# Designing a nanobody against N-acetyltransferase GCN5

The target is N-acetyltransferase GCN5 from Rhodobacterales, possibly one domain of the protein: MDVRIRPLVRDDSAAVGRIFFLAVHEGTRTAYTAAERLAWAGETIDLASWATRVAQLQGRVAELNGEPVGVMTIDARGYIDLAFVLPSCAGRGIGARLLRACAARAADLGATALSAHASLVARPFFEAQGWHVEAQEIVERRGVPLRRFRMTGPLPTDR

The starting nanobody, numbered sequentially along its chain, is: QVQLQESGGGLVQAGGSLRLSCAASGSIFSLSDNGWYRQAPGKQRELLASISSGGKAKYADSVKDRFTISRDNAKNTVYLQINSLKPEDTAVYYCNSEAPYPFSRNYNYWGQGTQVTVSS

Co-folded model of the target and the binder:
């Protein structure tokens, strides 16, 4: 498997939207109902919204054979806003590679810890990376309650 | 922090129209989805209309012929045009701003509401 990690760029917005859409609608079926997935990711990919959002995010993209298959974003304070891998590529260590690259960038920018609001599906991934749950929360999206976990994690010590 | 302020409510005769405004303060308006909800006394709050940050609008079936949502990103404002009002439209109307994704740091903000009263 030839996976490359590279910086997220503005032109990735369509790929990011696709990865997110498939990861939610297909990748979370064991944890979220169809109504919950619809509220979370919408019925279709809203390309205009993704163009606006990606322009204001920084992070990394994972490519398999030149195709974007994963994305993770991180800000200077160490907050991860997006963390998604295509369902067809899940379980192959791509998320961990994205996290390592994002964490190294946050450390270079002076972050002292990492944090995110994780879904039911993302929580085990972050726990396997040494993160822990600070709080369980319920938020409403388009009238549908969704469970999420506020999580924190350590910066890598061997860099 | 985002703060939302609704305006444009009031007393109106059946068949009339109102334009509700929701002015947002704060830096995330252009990324946010916005919605208008209403709550009549003793009822649960109901979603009437939503508009994405990219301008895509959706409506509840009960109002789609009479209500129009729009947004003006330059003014950080969301509007709800409510036409052909009926006494059963009497409620407090709330605007809502939601971060684009529920797993983001800053997620959800509500206004204080504006009263719409429709006389028969």
């Amino acid at each position: 498997m030839d996976v490359r990690i590279r910086p997220l760029v503005r032109d990735d917005s369509a790929a990011v939207g696709r990865i997110f859409f498939l990861a939610v609608h297909e990748g979370t079926r064991t944890a979220y109902t169809a109504a919950e997935r619809l509220a979370w990711a919408g019925e279709t990919i809203d390309l205009a919204s993704w163009a606006t959002r990606v322009a204001q995010l920084q992070g990394r993209v994972a490519e398999l054979n030149g195709e974007p298959v994963g994305v993770m974003t991180i800000d200077a304070r160490g907050y991860i806003d997006l963390a998604f891998v295509l369902p067809s590529c899940a379980g192959r260590g791509i998320g961990a590679r994205l996290l390592r690259a994002c964490a190294a960038r946050a450390a270079d920018l002076g972050a002292t810890a990492l944090s995110a609001h994780a879904s039911l599906v993302a929580r085990p991934f972050f726990e396997a990376q040494g993160w822990h749950v600070e709080a369980q929360e319920i938020v409403e999206r388009r009238g549908v309650p969704l469970r999420r976990f506020r999580m924190t994690g350590p910066l890598p010590t061997d860099r | 922090q985002v703060q939302l302020q609704e305006s444009g409510g009031g007393l109106v005769q059946a068949g009339g129209s109102l334009r509700l405004s929701c002015a947002a303060s704060g830096s995330i308006f252009s990324l946010s989805d916005n919605g208008w909800y209403r709550q009549a006394p003793g009822k649960q709050r109901e979603l009437l209309a939503s508009i994405s940050s990219g301008g895509k609008a959706k409506y509840a079936d009960s109002v789609k012929d009479r209500f129009t949502i729009s947004r003006d990103n330059a003014k950080n404002t969301v509007y709800l045009q409510i036409n052909s009002l009926k006494p059963e439209d009497t409620a407090v109307y709330y605007c809502n701003s939601e971060a684009p994704y529920p797993f983001s740091r800053n997620y959800n903000y509500w206004g204080q509401g504006t009263q719409v009263t429709v006389s028969s």

All structures and binding outcomes here are computed predictions, and none has been tested in an assay.

1. What does Tyr101Trp do to the starting design, our first template? The binder's Tyr101, in CDR3, rests against the target's Phe20, Trp50 and Arg53. Result: Predicted affinity is about the same, so the template stays. Tryptophan keeps those partners, reaches target Asp81 and Leu82, and hydrogen-bonds to the Asp81 backbone. The site seems to accept either aromatic ring, though the added contacts bring no clear gain.

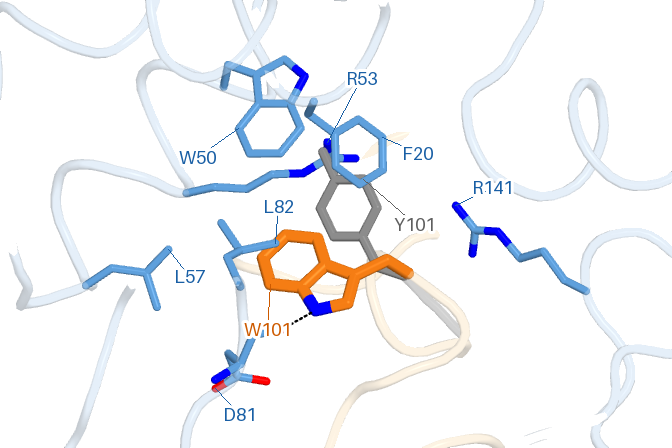
Tyr101Trp beside target Phe20, Trp50, Arg53 and Asp81, with the old side chain gray, the new one orange and target residues blue. Dashes in these pictures mark polar contacts in a single prediction; the description keeps to bonds found in a majority of the models.

2. How does the binder fare with Ser52Lys + Pro100Leu + Phe103Leu? Ser52, in CDR2, hydrogen-bonds to target Asp46. In CDR3, the Pro100 backbone bonds to target Arg141, and Phe103 nestles among target Trp40, His117, Ala118, Ser119 and Arg148. Result: The combination is expected to reduce affinity and is dropped. No reliable binding arrangement emerges, so neither new contacts nor individual effects can be read.

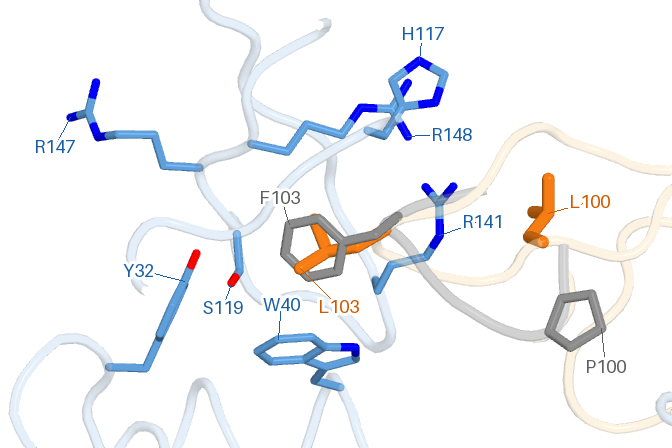
Phe103Leu and Pro100Leu, with target Trp40, His117, Arg141 and Arg148.

3. What follows from Leu31Arg + Ser52Val? Leu31, in CDR1, lies against target Thr52 and Gln56, while Ser52 bonds to target Asp46. Result: Affinity is expected to stay much the same, and the template stands. Arg31 meets target Ser49 and Thr52, Val52 only grazes target Arg142, and Tyr101 leaves target Phe20 and Trp50. The serine's hydrogen bond appears dispensable, at least in this pairing.

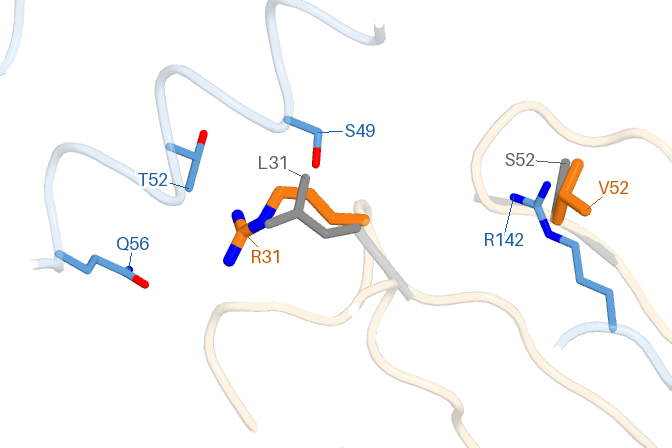
Leu31Arg and Ser52Val near target Ser49, Thr52, Gln56 and Arg142, with the old binder laid onto the new pose.

4. What about Ser53Ile + Lys58Ile + Tyr101Trp? In CDR2, Ser53 hydrogen-bonds to target Ser49 and Lys58 just brushes target Glu43. Tyr101 sits against target Phe20, Trp50 and Arg53. Result: This set is expected to enhance affinity greatly and becomes the template. Ile53 lies against target Ser49 and Thr52, Ile58 against Arg142, and Trp101 against Trp50, Arg53 and Leu82. The binder's Asp33 also gains a salt bridge to target Arg53. Since tryptophan alone made little difference, the isoleucines probably matter, perhaps by covering surface and removing a positive charge near target Arg142, but their separate contributions are unknown.

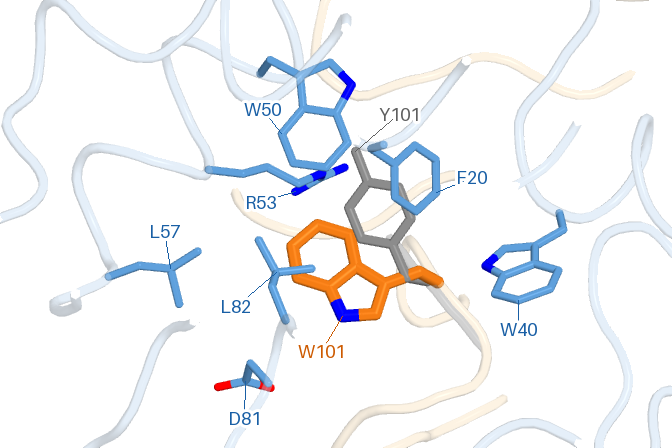
Tyr101Trp among target Phe20, Trp50, Arg53 and Leu82.

5. How does Ser52His affect the binder? The serine's small hydroxyl group bonds to target Asp46. Result: A large reduction in affinity is expected, and serine stays. The variant cannot be placed on the target with confidence. As compact valine was tolerated, the ring's bulk is a likelier cause than the loss of a hydrogen bond.

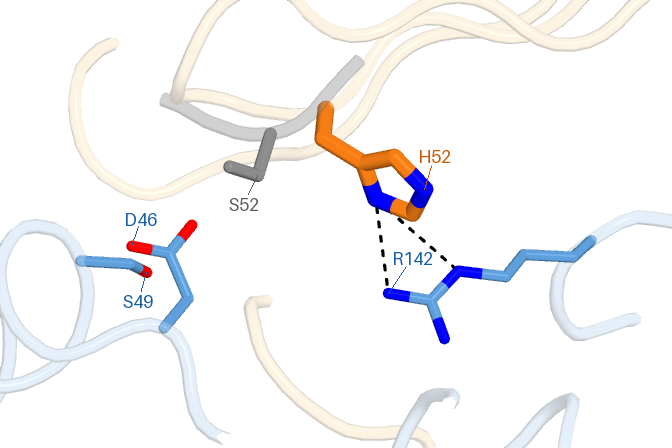
Ser52His with target Asp46, Ser49 and Arg142.

6. What happens with Ser52Tyr + Ile58Trp + Pro100Trp? Ser52 bonds to target Asp46, Ile58 leans on target Arg142, and Pro100 touches target Arg53 while its backbone bonds to Arg141. Result: These changes are expected to reduce affinity sharply and are discarded. Tyr52 meets target Arg142, Trp58 finds no lasting partner, and Trp100 keeps the proline's contacts. Asp33 loses its bridge to target Arg53, and Ile53 leaves target Ser49. The large rings may disturb the fit, though none can be singled out.

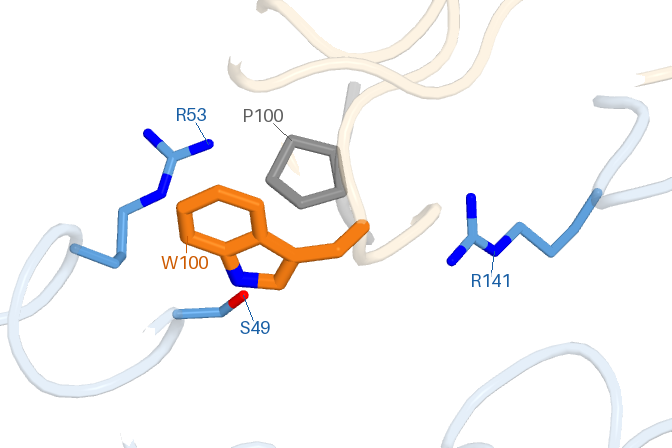
Pro100Trp with target Ser49, Arg53 and Arg141.

7. What is the effect of Asp33Glu + Lys56Arg, which preserves both charges? Asp33, in CDR1, forms salt bridges with target Arg53 and Arg141. Lys56, in CDR2, bonds to target Thr44 and lies against Asp46. Result: The pair is expected to reduce affinity greatly, so the template is kept. Arg56 repeats the lysine's contacts, but Glu33 pairs with target Arg141 and Arg142, leaving Arg53. Phe103 also loses target Tyr32 and Leu146. The longer acid may put its charge in a less useful place, although the arginine could contribute too.

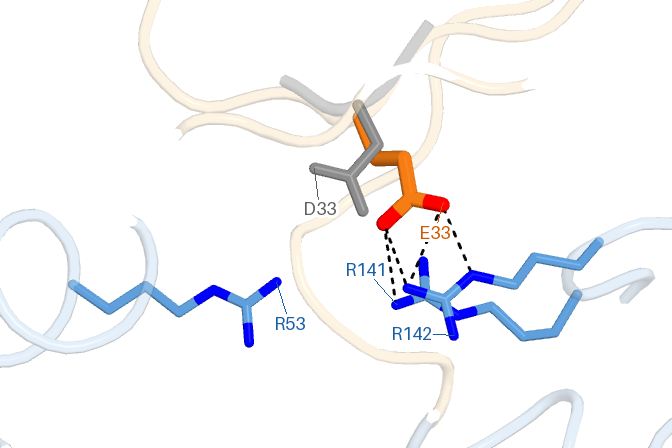
Asp33Glu with target Arg53, Arg141 and Arg142.

8. What does Ala99Pro do in CDR3? Ala99 hydrogen-bonds to target Arg141 through its backbone. Result: Proline is expected to enhance affinity and joins the template. It keeps that bond and adds contact with target Val139, while Trp101 reaches target Phe20 and the Asp81 backbone. Because proline restricts backbone rotation, it may hold the loop in a shape that suits the target.

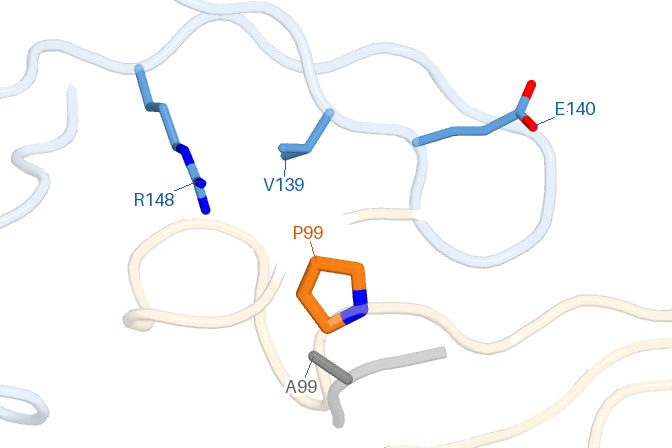
Ala99Pro with target Val139, Glu140 and Arg148.

9. And Pro100Ile, one position along? In this template, the Pro100 backbone bonds to target Arg141. Result: Affinity is expected to be much reduced, and the proline remains. Ile100 keeps the bond and touches target Arg53, but Pro99 leaves target Val139, and Ser52 and Gly54 lose their bonds to target Ser49. These distant losses suggest that Pro100 shapes the loop and so helps seat the whole binder.

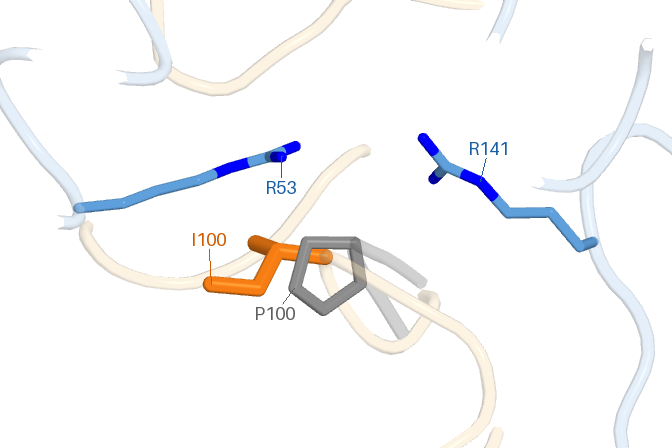
Pro100Ile with target Arg53 and Arg141.

10. How does Asp33Pro + Asn108Lys compare with the template? Asp33 pairs with target Arg53 and Arg141. Asn108, late in CDR3, touches target Glu140 and bonds to its backbone. Result: The prediction is a steep reduction in affinity, and neither change is kept. No dependable pose is found. Removing the acid between the target's arginines is a plausible cause, but backbone strain from proline or the added positive charge could also matter.

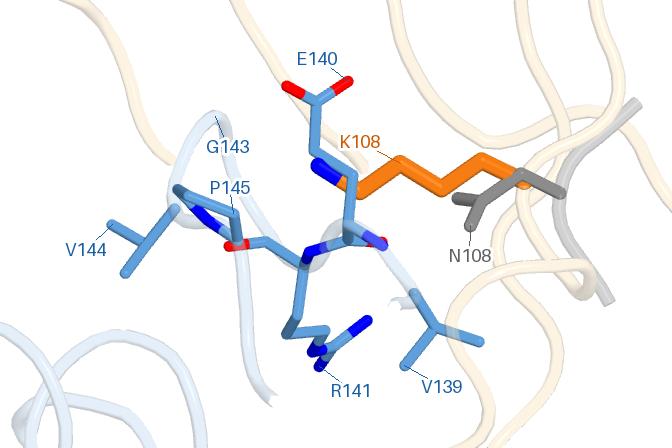
Asn108Lys near target Val139, Glu140 and Arg141, with the variant laid onto the earlier design's pose.

11. What comes of Phe103Pro + Asn108Val? Phe103 is surrounded by target Tyr32, Trp40, Ala118, Ser119 and Arg148, and Asn108 bonds to the backbone of target Glu140. Result: The pair is expected to reduce affinity severely and is set aside. Pro103 only skims target Asp81 and His117. Val108 still touches target Glu140 but loses the bond, and Trp101 leaves target Trp50 and Arg53. Emptying the phenylalanine's pocket probably costs a good deal, though that change is not tested alone.

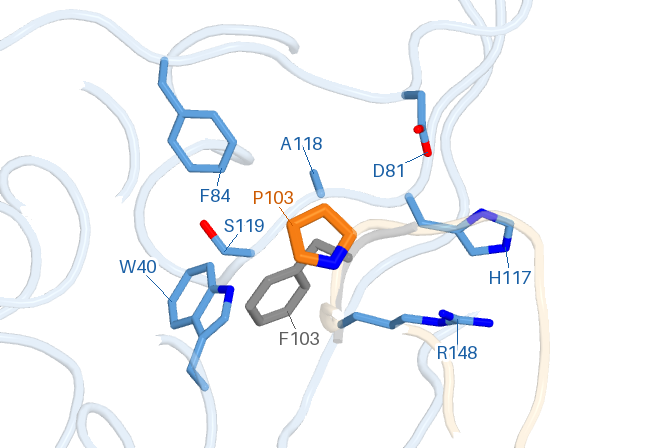
Phe103Pro with target Trp40, Asp81, His117 and Arg148.

12. What does Asp33Gln do on its own? The aspartate's negative charge pairs with target Arg53 and Arg141. Result: Glutamine is expected to reduce affinity, so aspartate stays. Gln33 still touches target Arg141 but, being neutral, forms no salt bridge. Together with the glutamate and proline variants, this suggests that the site favors a side chain that is both acidic and short.

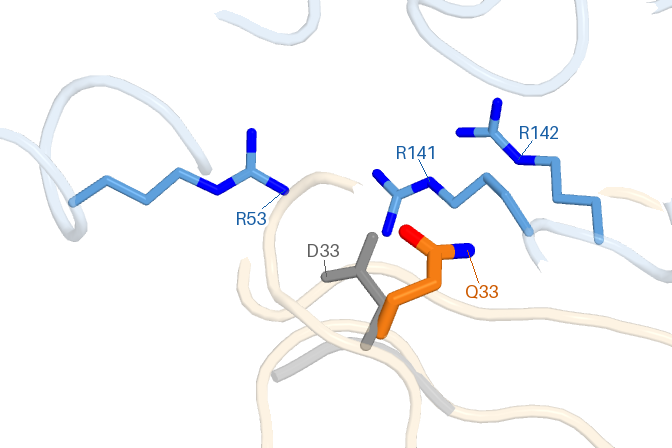
Asp33Gln with target Arg53, Arg141 and Arg142.

13. How does the binder respond to Ser50Val? Ser50, at the start of CDR2, makes only glancing contact with target Arg142. Result: No real shift in affinity is expected, and the template is unchanged. Valine's contact is equally faint. Elsewhere, Glu98 loses its salt bridge to target Arg141 without an evident net cost. Position 50 seems to accept either small residue.

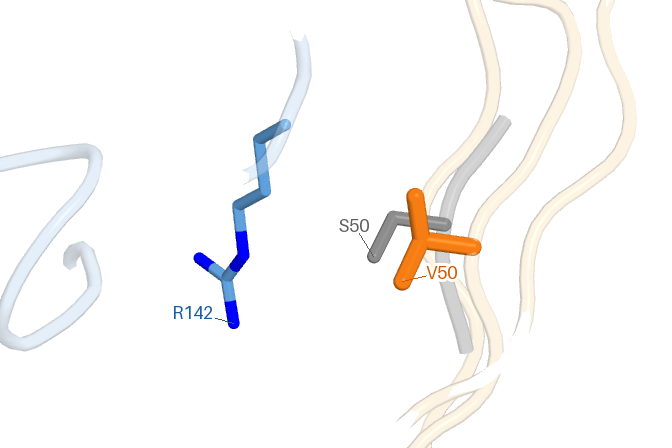
Ser50Val with target Arg142.

14. What does Leu31Gly + Ser32Tyr do in CDR1? Leu31 now rests on target Arg53, while Ser32 has no consistent target partner. Result: The changes are expected to enhance affinity, and both enter the template. Neither new residue holds a contact with the target. Pro100 now touches target Arg53, Trp101 lies against and bonds to target Asp81, and Pro99 leaves target Val139. The contacts do not clearly explain the gain, though a reshaped CDR1 may let CDR3 settle better.

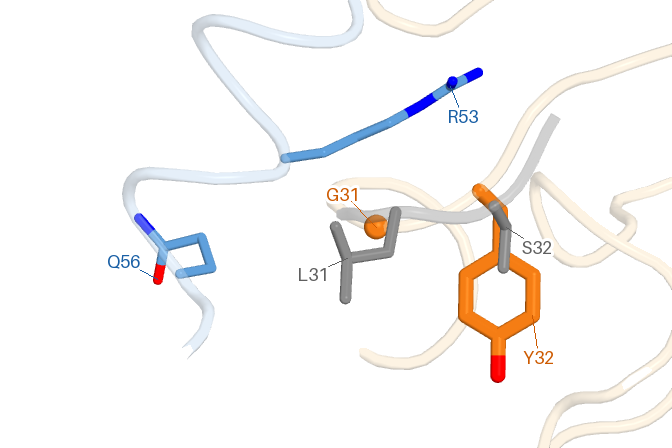
Leu31Gly and Ser32Tyr with target Arg53 and Gln56.

15. What about Ser52Lys + Ser104Gln? Ser52 bonds to target Asp46 and Ser49, and the backbone of Ser104, in CDR3, bonds to target His117 and Arg148. Result: Reduced affinity is expected, so both serines stay. Lys52 touches target Asp46 but brings its positive charge close to target Arg53 and Arg142. Gln104 keeps only the bond to target Arg148. Repulsion and crowding at position 52 are plausible causes, though the glutamine may share responsibility.

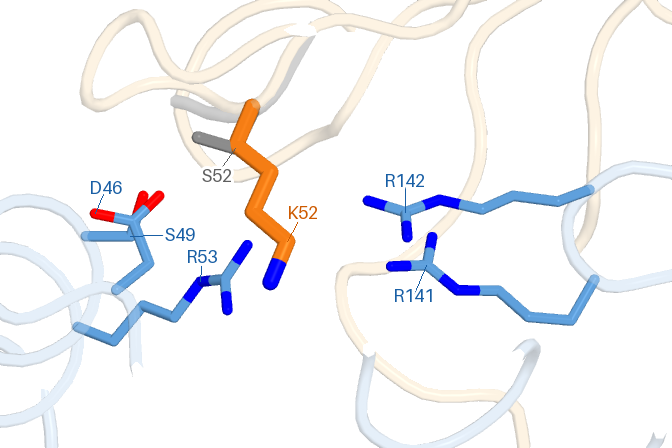
Ser52Lys with target Asp46, Ser49, Arg53 and Arg142.

16. What is the effect of Arg105Lys? Arg105, in CDR3, forms a salt bridge with target Asp75, lies along Tyr79 with a backbone bond to it, and sits near the like-charged Arg77. Result: Predicted affinity is essentially level, and arginine is retained. Lysine keeps the interactions with target Asp75 and Tyr79 without the close approach to Arg77. Either long, positive side chain appears to serve.

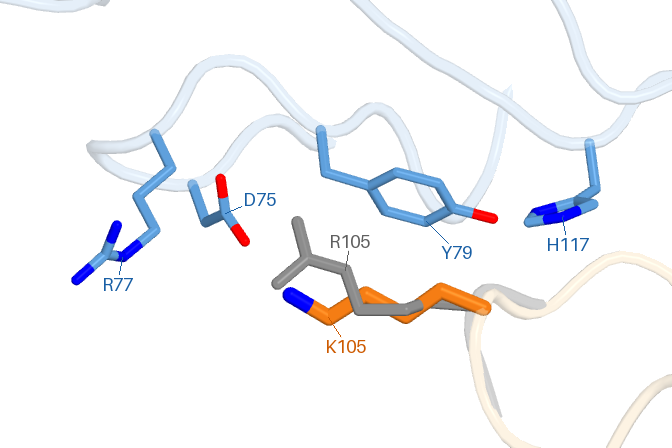
Arg105Lys with target Asp75, Arg77 and Tyr79.

17. How does Pro99Asp play out? The Pro99 backbone bonds to the positively charged target Arg141. Result: Aspartate is expected to reduce affinity greatly and is not adopted. It scarcely reaches target Arg141, and the backbone bond disappears. Asp33 swaps target Arg53 for Arg142, while Ser52 and Gly54 release target Ser49. With proline preferred to alanine as well, loop shape seems more important here than a complementary charge.

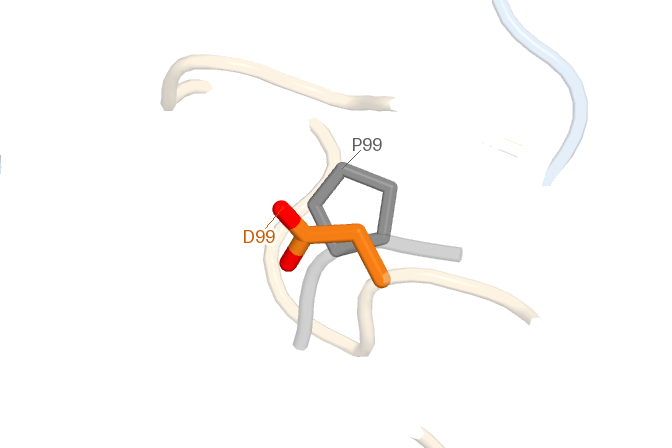
Pro99Asp, with no target residue close enough to be drawn.

18. What happens with Pro100Gln + Pro102Trp + Arg105Ala? Pro100 touches target Arg53, and Pro102 fits against target Trp40, Arg141 and Leu146. Their backbones bond to target Arg141 and Arg148, respectively. Arg105 pairs with target Asp75 and lies along Tyr79. Result: A large reduction in affinity is expected, and the template holds. Trp102 adds contacts with target Ala39 and Val144, but Gln100 leaves target Arg53 and Ala105 cannot pair with Asp75. Asp33 loses target Arg53, and Ser52 and Ile53 lose target Ser49. Extra local contact apparently fails to offset a loosened loop and lost salt bridges, though the changes cannot be separated.

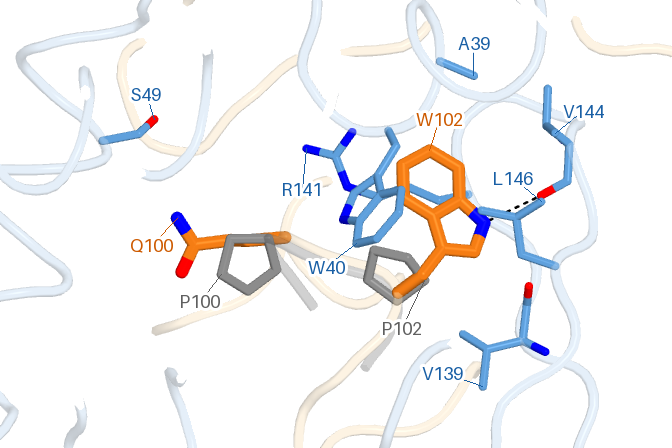
Pro102Trp and Pro100Gln with target Ala39, Trp40, Arg141, Val144 and Leu146.

The best design overall comes from round 14 and carries Leu31Gly + Ser32Tyr + Ser53Ile + Lys58Ile + Ala99Pro + Tyr101Trp. It is expected to enhance affinity greatly over the start, and its interface is predicted with confidence.

Its sequence is: QVQLQESGGGLVQAGGSLRLSCAASGSIFSGYDNGWYRQAPGKQRELLASISIGGKAIYADSVKDRFTISRDNAKNTVYLQINSLKPEDTAVYYCNSEPPWPFSRNYNYWGQGTQVTVSS

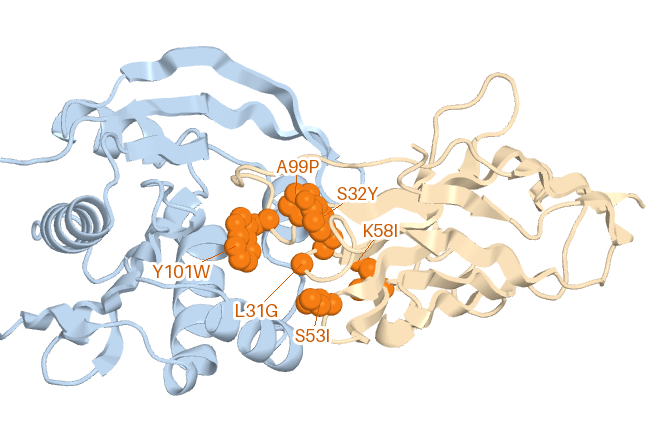
The whole final complex, with the target pale blue, the binder pale orange and the side chains that differ from the start as orange spheres.

What does this target want from a binder? The predictions favor a proline-rich CDR3 that presents aromatic side chains. Pro99 and Pro100 bond through their backbones to target Arg141, and Pro102 fits against target Trp40 and Leu146. Position 101 takes tryptophan or tyrosine against target Phe20, Trp50 and Arg53, while Phe103 fills the pocket lined by target Trp40, His117 and Arg148.

Around that core, the predictions favor aspartate at binder position 33, between target Arg53 and Arg141, and arginine or lysine at 105, facing target Asp75. Position 52 suits a small residue beside target Asp46 and Ser49. Isoleucines at 53 and 58, and glycine and tyrosine at 31 and 32, are supported only as parts of combined changes.

The predictions argue against bulky or positive residues at 52, against replacing Asp33, Pro99 or Pro100, and, less directly, against shrinking Phe103. Added contacts alone are a poor guide, since a change that gains them locally can unseat the binder elsewhere.